An arginine stands on a strand at the edge of the binding site of this peptidyl-prolyl cis-trans isomerase, with a hydrophobic pocket beside it and polar loops around it. The binder is a 121-residue nanobody. All structures and changes in binding described here are computed, and none has been checked by experiment.

Target sequence: MVVISTSKGDIHIQLDTENTPVTAENFLNYVREGFYDNTIFHRVIAGFMIQGGGLNSDMEQKPTQSPIQNEAKSGKQNKRGTIAMARTMDPHSATAQFFINVADNGFLNYSGDNMQGFGYCVFGEVVEGMDVVDAIAKVKTGQSHGHADVPAEEVSILAVKEV

Starting nanobody: QVQLVESGGGSVQAGGSLRLSCAASGYTVSNQETAWFRQAPGKGDERVAVIIAAAGIINYADSVKGRFTISQDNAKNTVYLQMNSLKPEDTALYYCASQGPFQTDGKYDNWGQGTQVTVSS

The two are predicted to dock like this:
Amino acid sequence: MVVISTSKGDIHIQLDTENTPVTAENFLNYVREGFYDNTIFHRVIAGFMIQGGGLNSDMEQKPTQSPIQNEAKSGKQNKRGTIAMARTMDPHSATAQFFINVADNGFLNYSGDNMQGFGYCVFGEVVEGMDVVDAIAKVKTGQSHGHADVPAEEVSILAVKEV
Amino acid sequence: QVQLVESGGGSVQAGGSLRLSCAASGYTVSNQETAWFRQAPGKGDERVAVIIAAAGIINYADSVKGRFTISQDNAKNTVYLQMNSLKPEDTALYYCASQGPFQTDGKYDNWGQGTQVTVSS
Repeated sequence: MVVISTSKGDIHIQLDTENTPVTAENFLNYVREGFYDNTIFHRVIAGFMIQGGGLNSDMEQKPTQSPIQNEAKSGKQNKRGTIAMARTMDPHSATAQFFINVADNGFLNYSGDNMQGFGYCVFGEVVEGMDVVDAIAKVKTGQSHGHADVPAEEVSILAVKEV
Repeated sequence: QVQLVESGGGSVQAGGSLRLSCAASGYTVSNQETAWFRQAPGKGDERVAVIIAAAGIINYADSVKGRFTISQDNAKNTVYLQMNSLKPEDTALYYCASQGPFQTDGKYDNWGQGTQVTVSS
């Protein structure tokens, strides 16, 4: 169980250590290091998801550890309220960034061992604070520092704590 | 060898219409985010429309709402921009870009070369 404390309120996440043990432990290692403290939700799209945990308030990426294998094959589906790992086009490139689904996004699910079908690994679910997630998803956005869909007023991740 | 190739640009008088096409190869558009950008002379890039069809998401810049429509044909692997009620201010190089839905740097991976749209008064 972790609590993501944001400038918009707290989000409580139950981690899936059974189906996605590598991903859950990777996330917990970043949490225990304080890596997520004073990062932001830098990309939000109403009706889709909120994404954060990799950039500071200057929109600069924080240095990460080595990427992890993609566990989407054994993970749960990308339904509303699930938390999953962001990555590059390489299926095995996730490090620290995550997103929270605000809708059922089944097209993100594992469908095969190929670049288009690897999907995005769900590693937990929101158990309290989905209203906070929804509020974040609806903020006004614009372009900033070469990024699209950036909250016009910063949405901070103040801390992430294991409980 | 991902490629995005735009077509359909040209010259038109104010009030006219054009339809731009963004044909993709080397990947399938159905699960991607695709956007249309424009660059007017002396201005920075503006994202005028974006589609994430699998998520049911379509968004427009305020400058083009009600005049432009983005759409996607998965069978043709092509994204379109229908531009109606064109104004001289819409004169720009129009180009498409794509990314996976959760790129960690928030930047588009693939860019087309662009197609020129010129709107005369």

Numbering runs sequentially along each chain and follows no antibody scheme. That arginine, target R43, forms a salt bridge with binder E33. The binder's CDR2 lies against target F48 and F107, while its CDR3 reaches into the pocket. Each mutant is made from, and compared with, the best design so far, called the reference. Edited residues always belong to the binder, and because edits come in pairs, any explanation is an inference.

## Mutant 1: Q32 and Y108

Q32→W changes a CDR1 residue that grazes target M89, and Y108→K a CDR3 residue that grazes target A148. The pair is predicted to impair binding. W32 rests against M89, but K108 finds no lasting partner and binder I57 loses target G47. The added aromatic contact apparently does not make up for these changes.

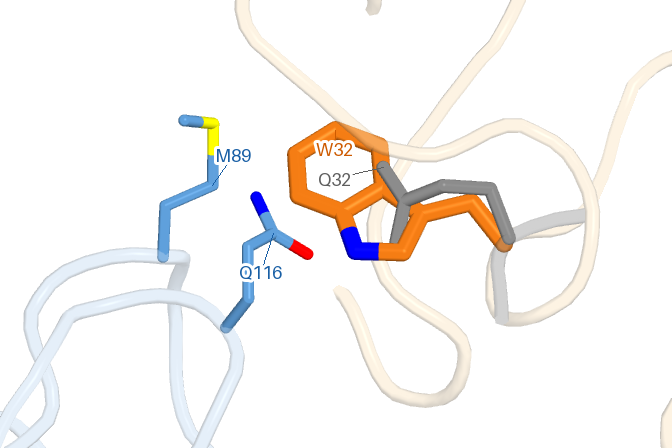
Q32→W beside target M89 and Q116, with the old side chain gray, the new one orange and target residues blue. Only one of the repeated predictions is pictured each time, with dashes for its possible hydrogen bonds; only those that persist from model to model count as bonds in the text.

## Mutant 2: N31 and G106

N31→I alters a CDR1 residue just within reach of target F107. G106→M adds a side chain in CDR3, where glycine skims target H147 and A148. Predicted binding is weaker. I31 meets target Q116, and M106 lies against target H42, L55 and H147, but binder F102 loses its backbone hydrogen bond to target R87. Fitting the methionine may displace the loop.

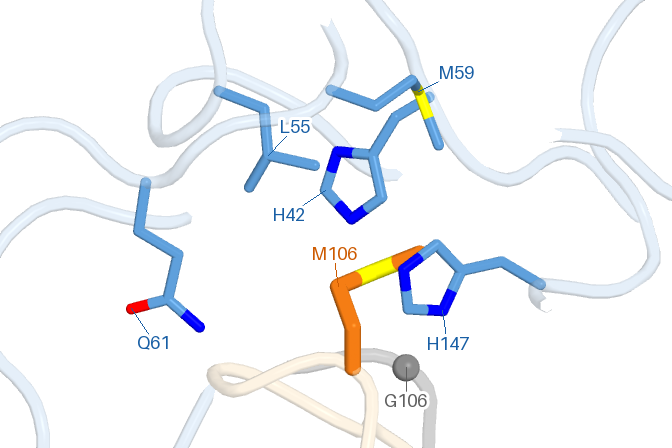
G106→M with target H42, L55, M59, Q61 and H147.

## Mutant 3: A54 and D105

A54→V enlarges a CDR2 residue touching target F107, and D105→T replaces a CDR3 residue with a backbone hydrogen bond to target H147. Predicted affinity falls sharply. Both contacts survive and only binder I57's contact with target G47 goes, so the contacts do not explain so large a drop.

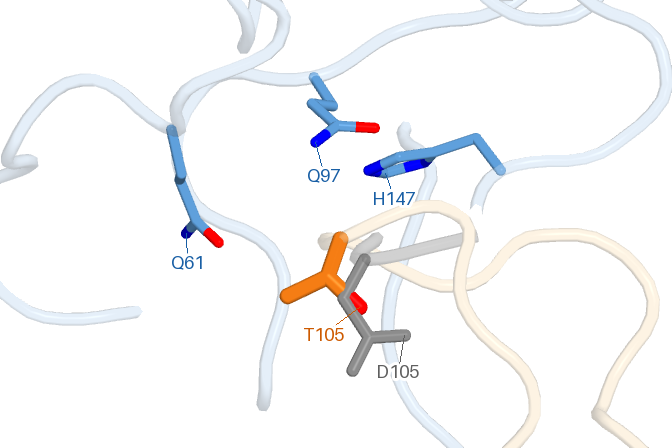
D105→T near target Q61, Q97 and H147.

## Mutant 4: F102 and T104

F102→Y modifies the CDR3 residue filling the pocket of target F48, M49, A86, F99, L108 and Y120. T104→L replaces a nearby residue that touches target A86 and R87 and makes backbone hydrogen bonds to Q61 and Q97. This mutant is expected to be a weaker binder. Y102 touches only target R87 and Y120, while L104 trades the old contacts for target Q51 and F99. The greasy pocket probably has no place for a hydroxyl on so large a ring, though leucine may also pull the loop out of position.

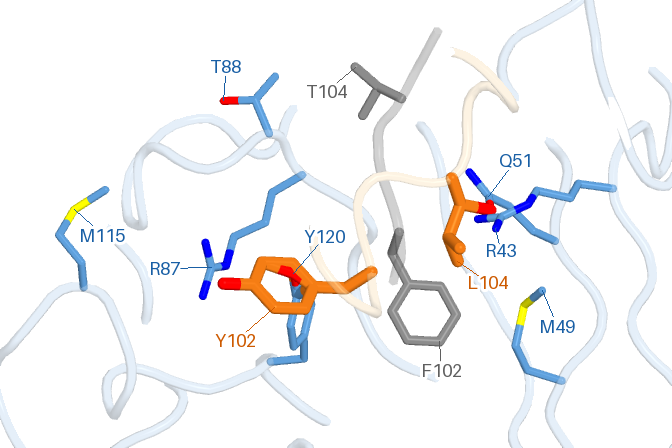
F102→Y and T104→L among target R43, M49, Q51, R87, T88, M115 and Y120.

## Mutant 5: G100 and T104

G100→L adds bulk where CDR3 brushes target M89, and T104→K lengthens the residue beside target A86, R87 and Q97. The edits are predicted to improve binding, and this mutant becomes the reference. L100 settles against M89. K104 keeps the threonine's contacts and adds hydrogen bonds to target T95 and the backbones of R87 and S93. Leucine plausibly suits the oily methionine, while lysine's reach lets it find polar partners.

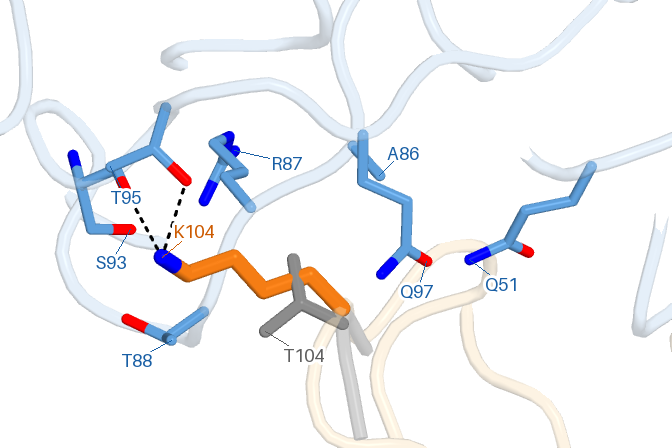
T104→K with target Q51, A86, R87, T88, S93, T95 and Q97.

## Mutant 6: Y27 and L100

Y27→S shrinks a CDR1 residue in marginal contact with target Q116, and L100→D puts a charge where leucine meets target M89. Predicted binding is much weaker. S27 has no steady partner, D100 only skims target M89 and Y120, and binder P101 and F102 lose target L108 and A86, respectively. A loosened CDR3 could be responsible, but either edit might contribute.

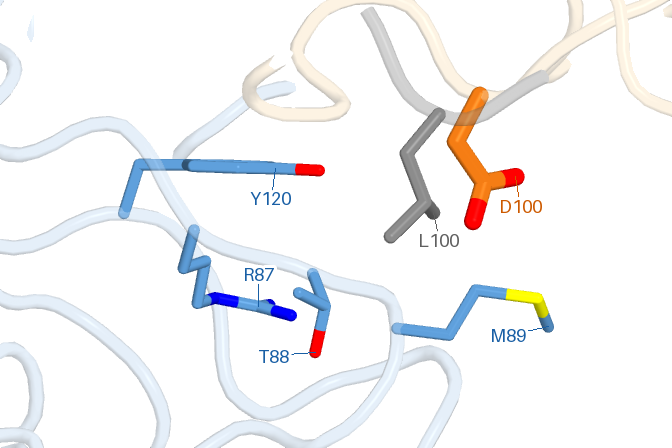
L100→D near target R87, T88, M89 and Y120.

## Mutant 7: P101 and K104

P101→I replaces a CDR3 proline that touches target F107, L108 and Y120 and bonds through its backbone to R43. K104→Q removes the charge beside target S93 and T95. Predicted affinity falls. I101 keeps R43 and F107 and meets target F48, but loses L108 and Y120. Q104 retains the S93 and T95 bonds but gives up target Q61 and T88. Proline's rigidity or lysine's reach may be what is missed.

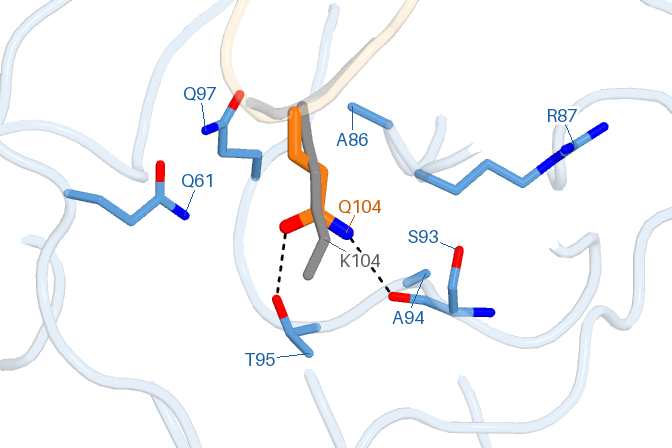
K104→Q among target Q61, A86, R87, S93, A94, T95 and Q97.

## Mutant 8: Y27 and A55

Y27→P changes the tyrosine near target Q116, and A55→G removes a CDR2 methyl group lying against target F48 and F107. The mutant is expected to be a far weaker binder. P27 makes no lasting contact, and G55 leaves F48 and hardly reaches F107. Binder I57 and P101 also shed hydrophobic contacts, suggesting that the methyl helps seat the binder on this aromatic patch.

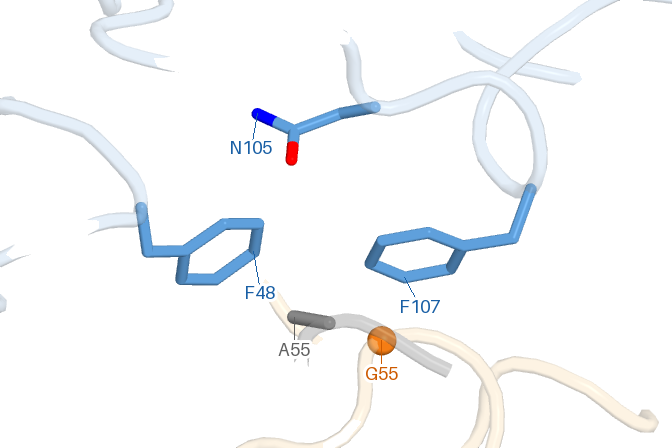
A55→G beside target F48, N105 and F107.

## Mutant 9: Y27 and L100

Y27→G removes the side chain near target Q116, and L100→D again replaces the leucine on target M89. Predicted binding is about the same. G27 makes no steady contact, and D100 lightly brushes target R87, T88, M89 and Y120. The pocket contacts lost in mutant 6 survive here, so aspartate alone is unlikely to explain that earlier drop.

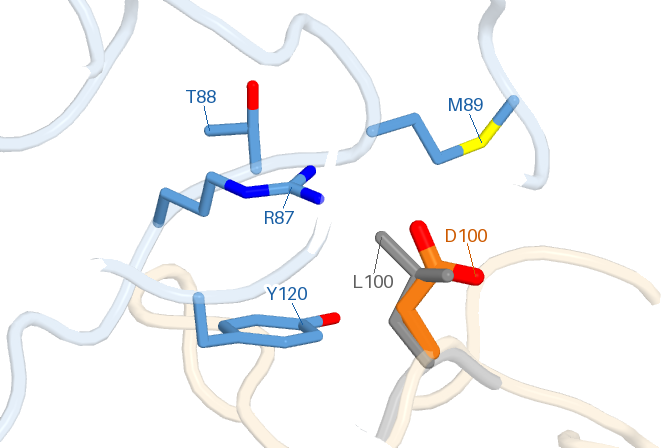
L100→D with target R87, T88, M89 and Y120.

## Mutant 10: F102 and D109

F102→I makes the pocket residue smaller and aliphatic, and D109→Y replaces a CDR3 residue touching target M89. Predicted affinity rises, making this the new reference. I102 keeps the ring's hydrophobic partners and swaps its backbone bond from target R87 to Y120. Y109 covers target T88 and M89 and bonds to the M89 backbone, while binder N31 gains a hydrogen bond to target Q116. The pocket seems not to need an aromatic ring, though the gain could come from either edit.

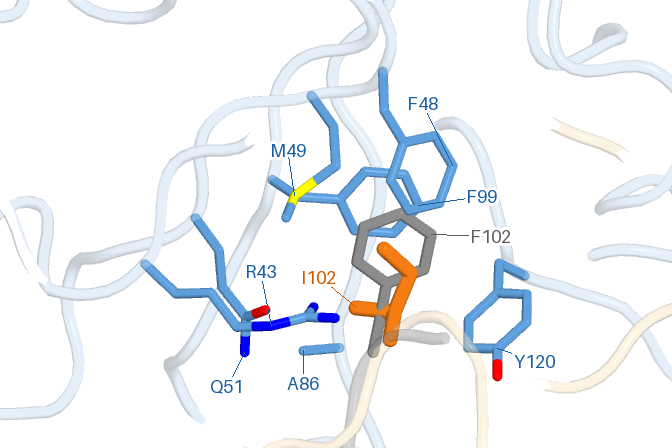
F102→I among target R43, F48, M49, Q51, A86, F99 and Y120.

## Mutant 11: P101 and Y109

P101→E charges the position against target F48, F107, L108 and Y120, and Y109→W enlarges the ring on target T88 and M89. Together they are predicted to impair binding severely. E101 hydrogen-bonds to Y120 but loses F48, and W109 keeps only its nonpolar contact with M89. Burying a carboxylate among hydrophobic side chains probably costs more than one hydrogen bond returns.

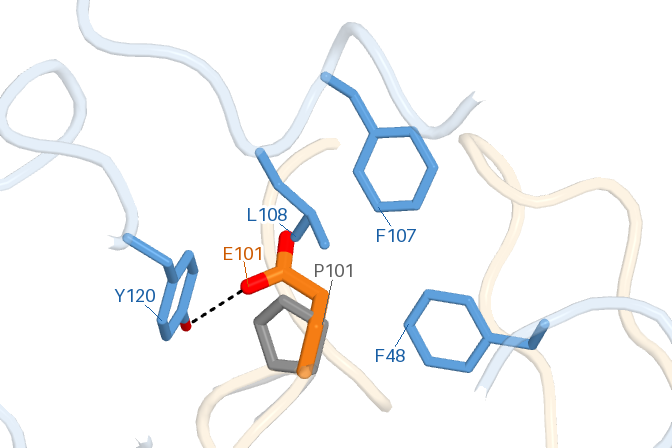
P101→E beside target F48, F107, L108 and Y120.

## Mutant 12: E33 and I102

E33→Q neutralizes the CDR1 partner of target R43, and I102→L moves the branch point of the residue in the pocket. Predicted affinity holds roughly level, so the reference stands. Q33 still hydrogen-bonds to R43. L102 keeps most pocket contacts, losing target A86, and bonds to the R87 backbone. Both sites appear to tolerate a close chemical relative.

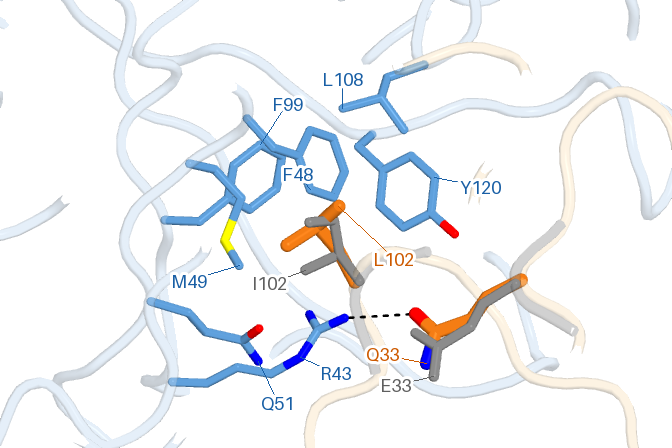
I102→L and E33→Q with target R43, F48, M49, Q51, F99, L108 and Y120.

## Mutant 13: Y27 and G106

Y27→P returns near target Q116, now with G106→T, where glycine grazes target H147. No clear change in binding is predicted. T106 touches target H42 and hydrogen-bonds to H147, perhaps offsetting the bonds that binder T28 and N31 lose to Q116. With P27 tolerated here, A55→G looks the likelier cause of the drop in mutant 8.

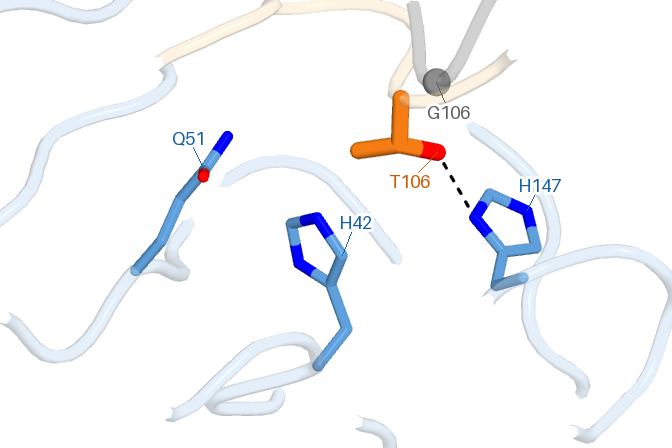
G106→T near target H42, Q51 and H147.

## Mutant 14: N31 and A54

N31→L replaces a hydrogen-bond partner of target Q116, and A54→L enlarges the residue on target F107. Predicted binding is weaker. Each leucine touches the same partner, but binder T28 and N31's bonds to Q116 are gone, as is binder K104's to target Q61. As in mutant 3, extra bulk at position 54 finds no new partner and may nudge the binder aside.

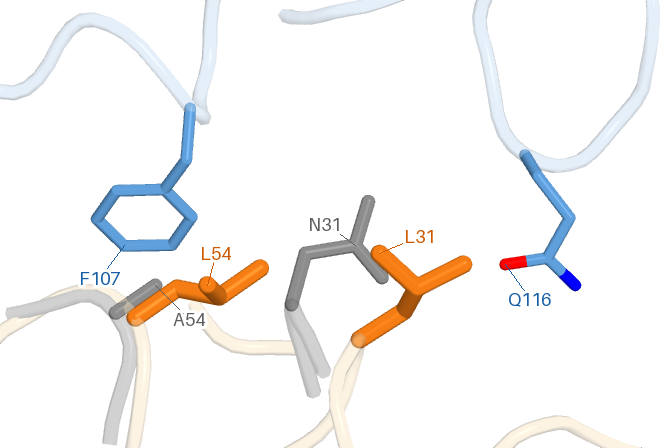
N31→L and A54→L with target F107 and Q116.

## Mutant 15: I57 and Y109

I57→T shortens a CDR2 residue spanning target I45, G47 and F48, and Y109→E replaces the ring on target T88 and M89. The mutant is expected to bind about as well as the reference. T57 keeps only I45 and E109 only M89. A new hydrogen bond from binder D105 to target Q61 may compensate.

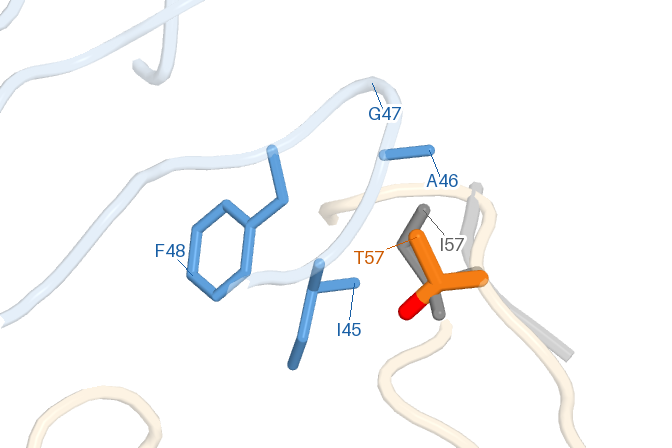
I57→T beside target I45, A46, G47 and F48.

## Mutant 16: I102 and Y109

I102→V trims the residue in the pocket, and Y109→E again replaces the tyrosine on target T88 and M89. Predicted binding is stronger, and the mutant becomes the reference. V102 loses target L108 but gains Q51 and makes backbone bonds to both R87 and Y120. E109 stays against M89, and binder D105 bonds to target Q61, although binder K104 loses target S93 and T95. The smaller valine may let the backbone seat better, but its effect is not isolated.

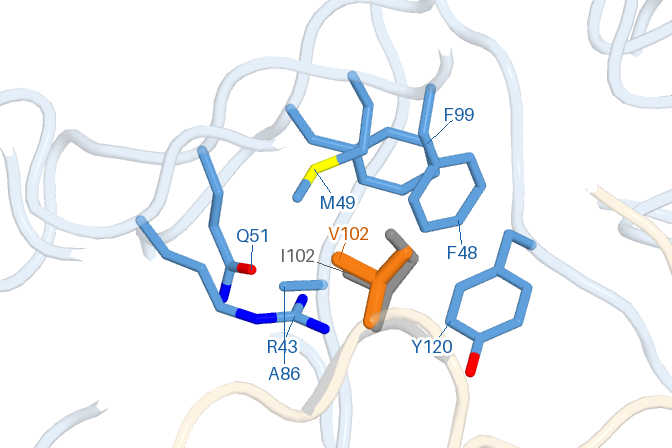
I102→V among target R43, F48, M49, Q51, A86, F99 and Y120.

## Mutant 17: A55 and V102

A55→I enlarges the residue on target F48 and F107, and V102→T swaps a methyl in the pocket for a hydroxyl. Predicted affinity falls steeply. I55 gains no partner, while T102 loses target Q51, A86 and both backbone bonds. Threonine is close to valine in shape, so polarity is a likely cause, though crowding at position 55 may share the blame.

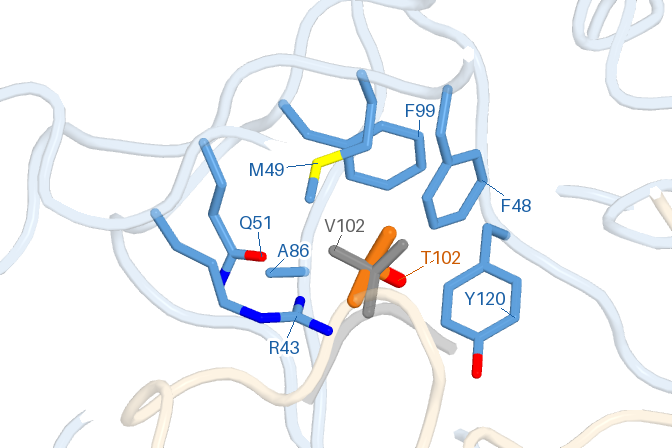
V102→T with target R43, F48, M49, Q51, A86, F99 and Y120.

## The best design

Mutant 16 is the best overall, with a confidently modelled interface and predicted binding far stronger than at the start. Its net edits are G100→L, F102→V, T104→K and D109→E.

Final nanobody: QVQLVESGGGSVQAGGSLRLSCAASGYTVSNQETAWFRQAPGKGDERVAVIIAAAGIINYADSVKGRFTISQDNAKNTVYLQMNSLKPEDTALYYCASQLPVQKDGKYENWGQGTQVTVSS

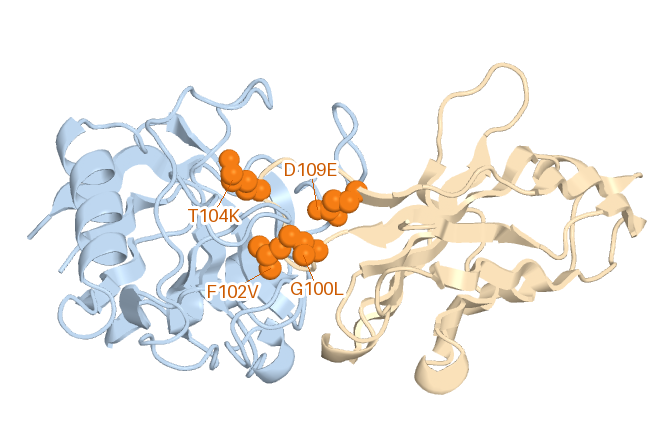
The final complex, with the target pale blue, the binder pale orange and side chains that differ from the start as orange spheres.

## What the target wants

The predictions favor an interface carried by binder residues 101 to 104, with backbone hydrogen bonds to target R43, Q51, R87, Q97 and Y120. Position 102 suits a compact nonpolar side chain: valine in the best design, with isoleucine and leucine also accommodated. Proline is favored at 101 against the target's aromatic residues, and a long polar side chain, lysine, at 104.

In CDR2, the models favor alanine at binder positions 54 and 55 against target F107 and F48. Binder position 33 can meet target R43 with an acid or an amide, and binder R47 keeps a salt bridge to target D149. Leucine at binder position 100 suits target M89 but seems dispensable, and position 109 accepts tyrosine or glutamate.

The changes to avoid, each seen only alongside another edit, are a hydroxyl at binder position 102, replacing P101, enlarging A54 and resizing A55. Extra contacts at the rim do not reliably raise predicted affinity, especially when CDR3 loses backbone bonds along the way.